The binder covers a patch of an NlpC/P60 family protein from Selenomonadales where loops expose a methionine, an isoleucine and aromatic rings, bordered by a glutamate and by a lysine and arginine on a helix. The structures and binding outcomes here are computed predictions, not measurements.

Target: MPAISDLVGKPFLDDAMGPDSYCCWGLAVEVFRRFGVCLPDYRAACASVASGIAEKGGEWVRCGGEMPVPALMLFTTAGICDHVGVYLGSEKFIHAHEMGGVTVVPTNHIFWKKRIEGYYRPGWLP

Starting design, a 73-residue minibinder: MTPEEIKEFVKEFKKKYVAPEDKMLNKIFDEYGLVVVYEAKEKGINVITKEELEEDFEELVEYYKELRRKQNQ

Modelled complex:
Amino acid sequence: MPAISDLVGKPFLDDAMGPDSYCCWGLAVEVFRRFGVCLPDYRAACASVASGIAEKGGEWVRCGGEMPVPALMLFTTAGICDHVGVYLGSEKFIHAHEMGGVTVVPTNHIFWKKRIEGYYRPGWLP
Amino acid sequence: MTPEEIKEFVKEFKKKYVAPEDKMLNKIFDEYGLVVVYEAKEKGINVITKEELEEDFEELVEYYKELRRKQNQ
């Protein structure tokens, strides 16, 4: 696994793509880049990216079995897909969120576990 | 719990445990309340008991207090 601990603690900022601050999508892009995967530049707010992936699916493949590392995680609030994070394996994910900035969180966290919509892998890669 | 009972619980819990000016914690508990209300509407009122919701909220308070303490160090 690439080094990502330097990302922890960086502040959240809308539309930020790093290196000093991140939105949810900006952080996901940086984490995937560290794993050697370049993600598309959607140029959209985090919620729009999340809902677009959840509704369309096309370029992203929803995982049904054993989860890859990294995997994109989508989250909902009351049925609306509005947030993303990155699965790191070992029941942990990393994300940038307004309520804490960049943090590593267990997938069974009481607040986040109920909001997981699914796990996705890039469908344009083998 | 019914949606109405969940909403009332959220209000009362926040009054006791969350400072009104603490916009982050207020937002967190409101969002969690919305998620639980949504589940009750979709899956039925037996999806969570008052005791279970109380435990969830207490765990969330502990988590975010600790998160802030680490960020302020």
């Amino acid at each position: 696994m690439p080094a990502i601990s330097d990302l922890v603690g960086k502040p959240f900022l809308d539309d930020a793509m790093g290196p000093d601050s991140y939105c949810c999508w900006g952080l996901a892009v940086e984490v995937f880049r560290r794993f050697g995967v370049c993600l598309p530049d959607y140029r959209a707010a985090c919620a729009s990216v999340a809902s677009g992936i959840a509704e369309k699916g096309g370029e992203w493949v929803r995982c049904g079995g054993e989860m890859p590392v990294p995997a994109l995680m989508l989250f909902t609030t009351a049925g609306i897909c509005d947030h993303v994070g990155v699965y790191l394996g070992s029941e942990k994910f990393i994300h940038a969120h307004e309520m804490g900035g960049v943090t590593v969180v267990p997938t069974n966290h009481i607040f986040w576990k109920k909001r997981i919509e699914g796990y996705y892998r890039p469908g344009w890669l083998p | 719990m019914t949606p109405e009972e969940i909403k009332e619980f959220v209000k009362e819990f926040k009054k006791k445990y969350v400072a009104p000016e603490d916009k982050m914690l207020n937002k967190i508990f409101d969002e969690y309340g919305l998620v639980v209300v949504y589940e009750a509407k979709e899956k039925g009122i037996n999806v969570i008991t008052k005791e279970e919701l109380e435990e969830d909220f207490e765990e969330l308070v502990e988590y975010y207090k600790e998160l802030r303490r680490k960020q302020n160090q």

The binder's second helix forms salt bridges with target Glu98, Lys114 and Arg115, while its third lies along target His109, Ile110 and Phe111. Every step alters the working design, the best so far.

## Step 1: Lys27Arg

Binder Lys27 pairs with target Glu98. With arginine there, predicted binding is reduced, and the complex has no reliable pose. The charge is conserved, so the larger headgroup may suit these surroundings poorly.

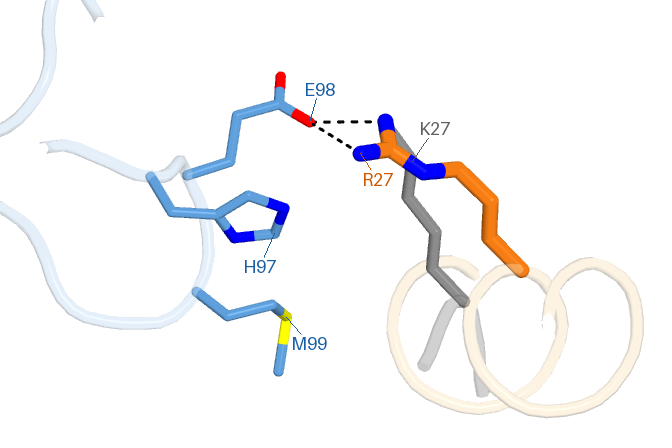
Lys27Arg beside target His97, Glu98 and Met99, with the old side chain gray, the new one orange and target residues blue. These views use one predicted model apiece and draw its polar contacts as dashes; the text follows the consensus of the predictions, so the two can differ.

## Step 2: Glu39Asp

Binder Glu39 forms the salt bridge with target Lys114. Shortening it sharply reduces predicted binding and leaves the binder's placement uncertain. Aspartate, one methylene shorter, probably struggles to reach the lysine.

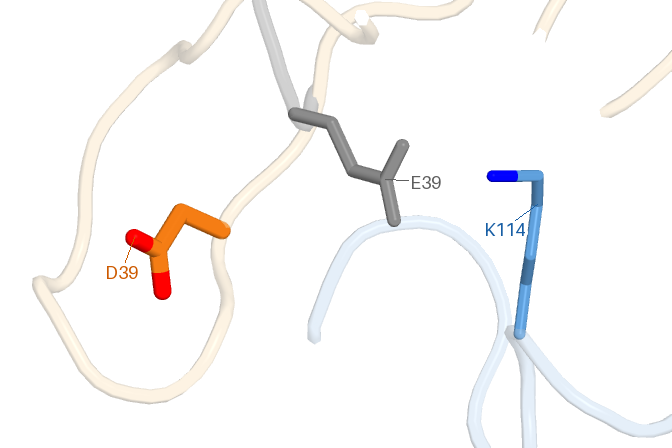
Glu39Asp laid onto the earlier pose, near target Lys114.

## Step 3: Glu39Asp + Leu60Phe + Leu67Ile

The same shortening comes with changes to binder Leu60, against target Ile110 and Phe111, and Leu67, against target Gly100. Predicted binding is reduced, with no dependable pose. The aspartate could suffice to explain this, so the other two remain unjudged.

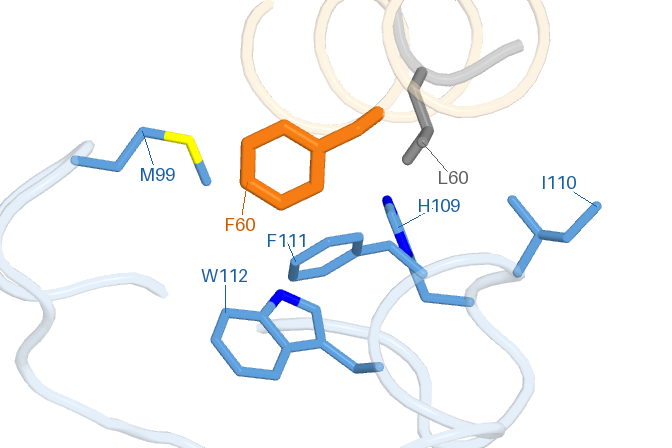
Leu60Phe among target Met99, His109, Ile110, Phe111 and Trp112.

## Step 4: Lys27His + Asp56Ser + Glu59Ala

Binder Lys27 pairs with target Glu98, while Asp56 and Glu59 rest on target Ile110. The variant shows greatly reduced predicted binding and no settled orientation. Mostly neutral histidine may weaken the salt bridge, and the smaller side chains may uncover the isoleucine.

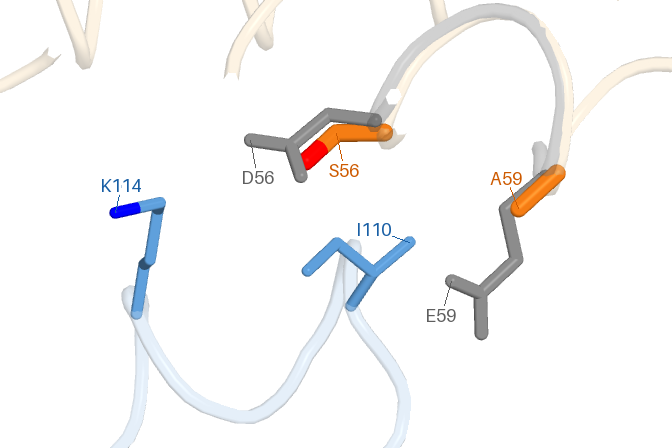
Asp56Ser and Glu59Ala laid onto the earlier pose, near target Ile110 and Lys114.

## Step 5: Tyr64Glu

Binder Tyr64, on the third helix, only grazes target Met99, Phe111 and Trp112. Predicted binding is greatly improved, and this becomes the working design.

Glu64 makes no lasting target contact, but neighboring Tyr63 now packs against target Phe111 and hydrogen-bonds to Trp112. Binder Leu60 loses its contact with Ile110, and Gln71 its packing against Gly100. Removing a bulky, marginal ring plausibly lets the helix settle so that Tyr63 fits better.

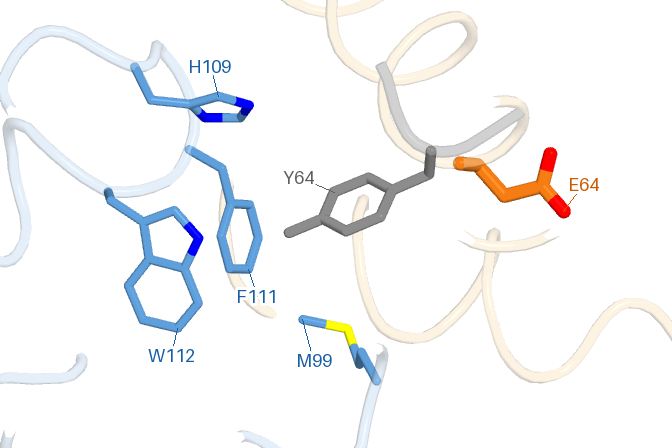
Tyr64Glu near target Met99, His109, Phe111 and Trp112.

## Step 6: Lys27Arg

Arginine again replaces the binder lysine paired with target Glu98, now with Glu64 present. Predicted binding is strongly reduced, and no trustworthy pose emerges. Keeping the charge is apparently not enough in this background either.

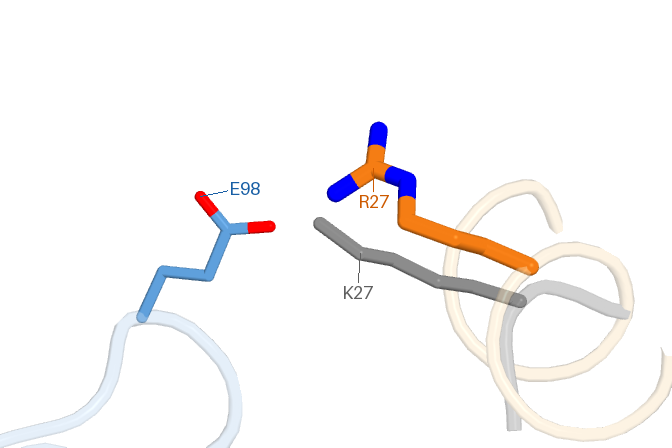
Lys27Arg laid onto the earlier pose, beside target Glu98.

## Step 7: Ile28Thr + Leu34His + Glu59Gln + Leu60Ala

Binder Ile28 sits against target Met99 and Phe111, Leu34 brushes Ala78, Glu59 touches Ile110, and Leu60 meets Phe111. Together the changes reduce predicted binding heavily, leaving the docking unresolved. Shrinking two hydrophobic partners of Phe111 is a likely cause, though neither is tested alone.

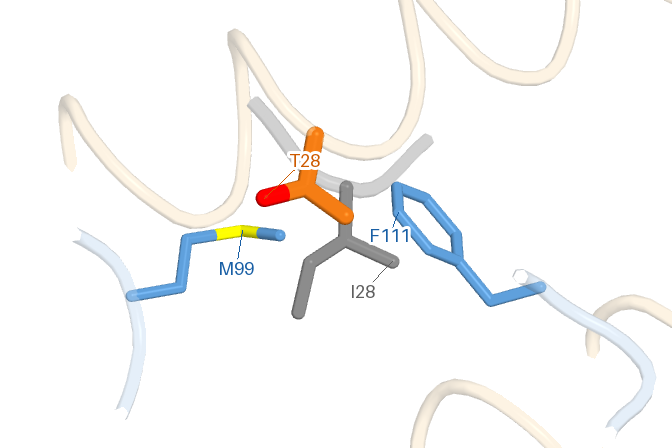
Ile28Thr laid onto the earlier pose, facing target Met99 and Phe111.

## Step 8: Ala19Ser

Binder Ala19 lies in a loop, without persistent target contact. Serine leaves predicted binding much reduced and the pose uncertain. The contacts offer no explanation.

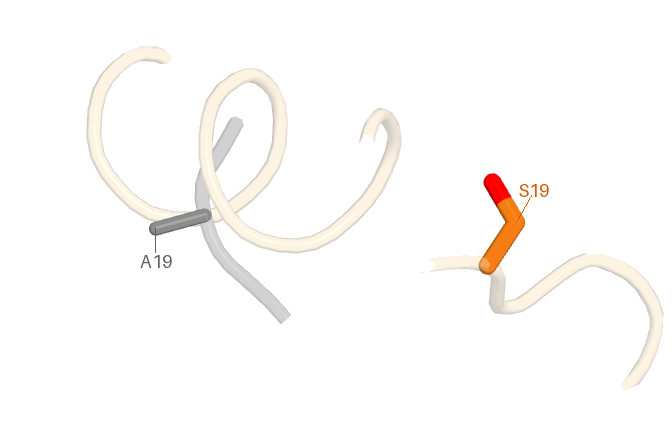
Ala19Ser laid onto the earlier pose, with no target residue close enough to draw.

## Step 9: Tyr63Lys

Binder Tyr63 packs against target His109 and Phe111 and hydrogen-bonds to Trp112. With lysine, predicted binding is severely reduced, and the binder cannot be placed reliably. A flexible, charged chain is presumably a poor substitute for a flat ring among aromatic neighbors.

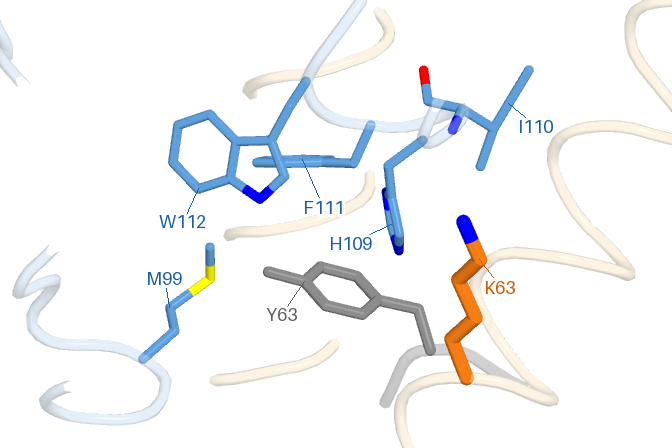
Tyr63Lys laid onto the earlier pose, among target Met99, His109, Ile110, Phe111 and Trp112.

## Step 10: Lys27Arg + Gly33Val + Ile45Asp + Val61Met

Binder Lys27 pairs with target Glu98, while the other three positions make no sustained target contact. Predicted binding is improved, and all four changes enter the working design.

Arg27 keeps the salt bridge and adds packing against target Met99, while binder Tyr32 leaves target Lys114. The other new residues stay off the target. Since arginine alone lost ground twice, its companions may adjust the binder to accommodate it, but the credit belongs to the set.

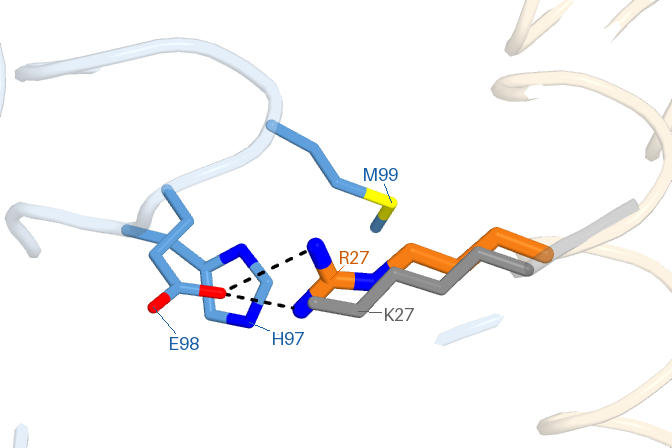
Lys27Arg alongside target His97, Glu98 and Met99.

## Step 11: Arg27Lys + Leu34Asp + Tyr38Gln + Arg69Lys

Binder Arg27 engages target Glu98 and Met99, Leu34 skims Ala78, Tyr38 covers Ala78 and Gly79, and Arg69 has no regular partner. The result is greatly reduced predicted binding.

Lys27 retains the salt bridge but loses Met99, Gln38 lets go of the target, and binder Glu59 slips off Ile110. Asp34 still only skims Ala78. Lost packing at several places probably adds up.

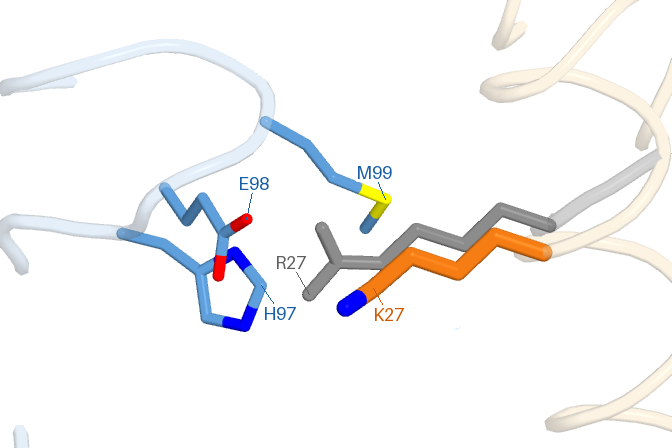
Arg27Lys next to target His97, Glu98 and Met99.

## Step 12: Ile28Trp + Tyr32Leu + Tyr63Phe + Leu67Phe

In the working design, binder Ile28 contacts target Met99 and Phe111, Tyr32 meets Ile110, Tyr63 engages His109, Phe111 and Trp112, and Leu67 touches Met99. Predicted binding is drastically reduced, without a credible pose. Larger rings may crowd Met99, and Phe63 lacks tyrosine's hydrogen-bonding hydroxyl, but these effects cannot be separated.

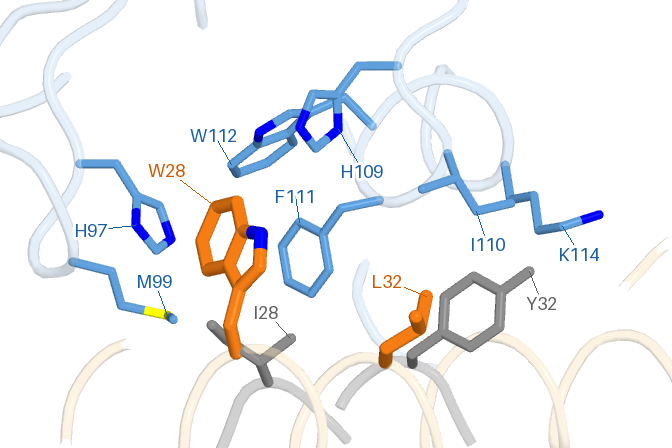
Ile28Trp and Tyr32Leu near target His97, Met99, His109, Ile110, Phe111, Trp112 and Lys114.

## Step 13: Arg27Met + Ile28Leu + Glu39Asp + Asp56Pro

Binder Arg27 and Glu39 bridge to target Glu98 and Lys114, Ile28 lies against Met99 and Phe111, and Asp56 touches Ile110. This combination sharply reduces predicted binding, and the arrangement becomes uncertain. Methionine cannot form a salt bridge, Asp39 was already costly alone, and proline may distort the third helix.

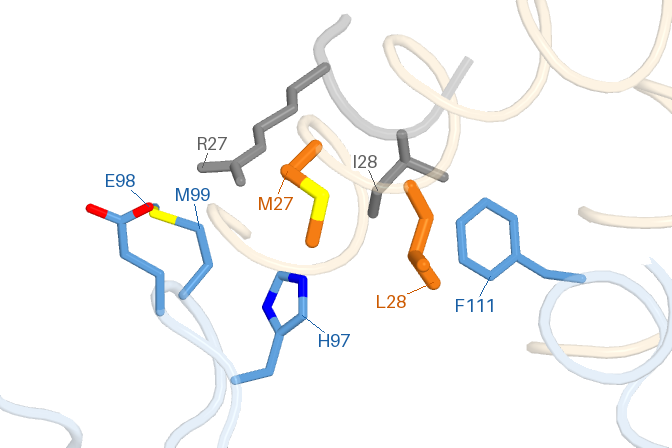
Arg27Met and Ile28Leu beside target His97, Glu98, Met99 and Phe111.

## Step 14: Glu31Asp + Tyr32Phe + Glu59Ile

Binder Glu31 lies across target Phe111 and pairs with Arg115, while Tyr32 and Glu59 touch Ile110. Predicted binding is much reduced, with no convincing pose. The shorter acid may lack the necessary reach, though either companion could contribute.

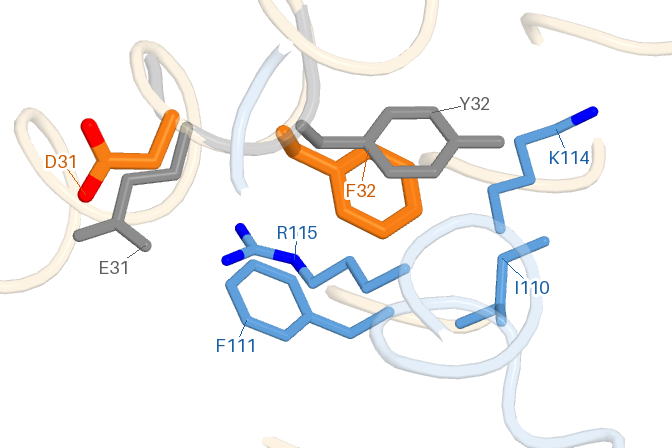
Tyr32Phe and Glu31Asp laid onto the earlier pose, near target Ile110, Phe111, Lys114 and Arg115.

## Step 15: Glu31Lys + Tyr38Phe + Lys70Gly

Binder Glu31 contacts target Phe111 and Arg115, Tyr38 covers Ala78 and Gly79, and Lys70 rests on Thr103. With these changes, predicted binding is reduced.

Lys31 packs against target Thr77, Phe111 and Arg115 and finds a salt bridge with Asp82, but brings its positive charge close to Arg115. Phe38 preserves the ring's contacts, Gly70 loses Thr103, and binder Glu39 packs less against Lys114. Repulsion and lost packing may outweigh the new bridge.

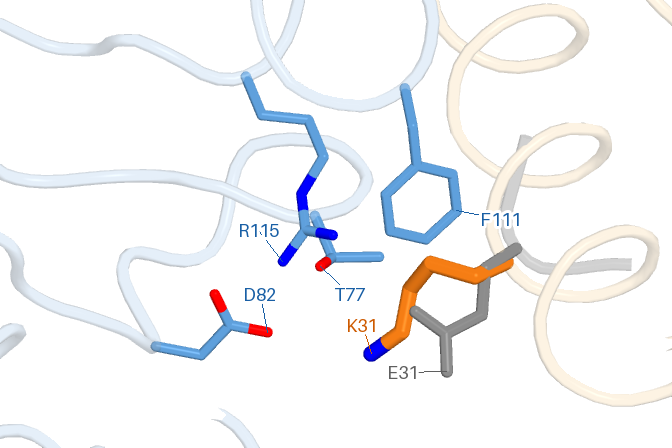
Glu31Lys among target Thr77, Asp82, Phe111 and Arg115.

## Step 16: Asp22Asn + Val36Ile + Glu59Lys

Binder Asp22 sits in a loop without stable target contact, Val36 touches target Lys114, and Glu59 rests on Ile110. Predicted binding is improved, so the working design takes all three.

Ile36 and Lys59 keep the same partners, and Asn22 gains none, so the contacts do not explain the gain. Position 59 may pack through its methylenes, which lysine and glutamate both provide.

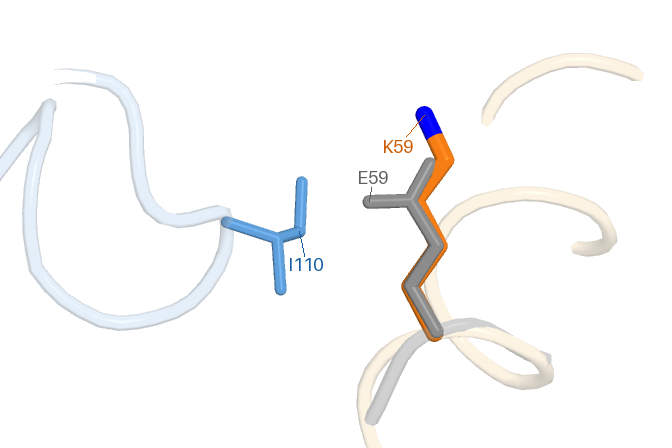
Glu59Lys against target Ile110.

## What the target wants

The best design combines steps 5, 10 and 16. It has a confidently modelled interface and greatly improved predicted binding over the start.

Final design: MTPEEIKEFVKEFKKKYVAPENKMLNRIFDEYVLVIVYEAKEKGDNVITKEELEEDFEKLMEYEKELRRKQNQ

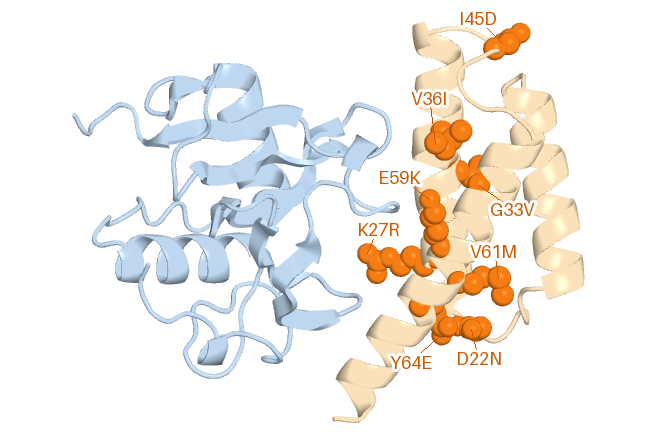
The final complex, target pale blue and binder pale orange, with side chains that differ from the start as orange spheres.

The predictions favor hydrophobic cover for target Met99, Ile110 and Phe111, supplied by binder Ile28, Tyr32, Leu60 and Leu67. The clearest single-change evidence supports tyrosine at binder position 63, against the target's aromatic loop, and glutamate rather than a second tyrosine at 64.

Around this center, they favor full-length glutamates at binder positions 39 and 31, facing target Lys114 and Arg115, and a positive residue at 27 for Glu98. Arginine serves there only with its step 10 companions. A ring at 38 covers target Ala78 and Gly79, while 59 accepts a long side chain of either charge.

The predictions discourage shortening the bridging acids, placing positive charge beside target Arg115, and shrinking or greatly enlarging the partners of Met99 and Phe111, although much of this evidence comes from grouped changes. Even away from the interface, a change as small as Ala19Ser can greatly reduce predicted binding.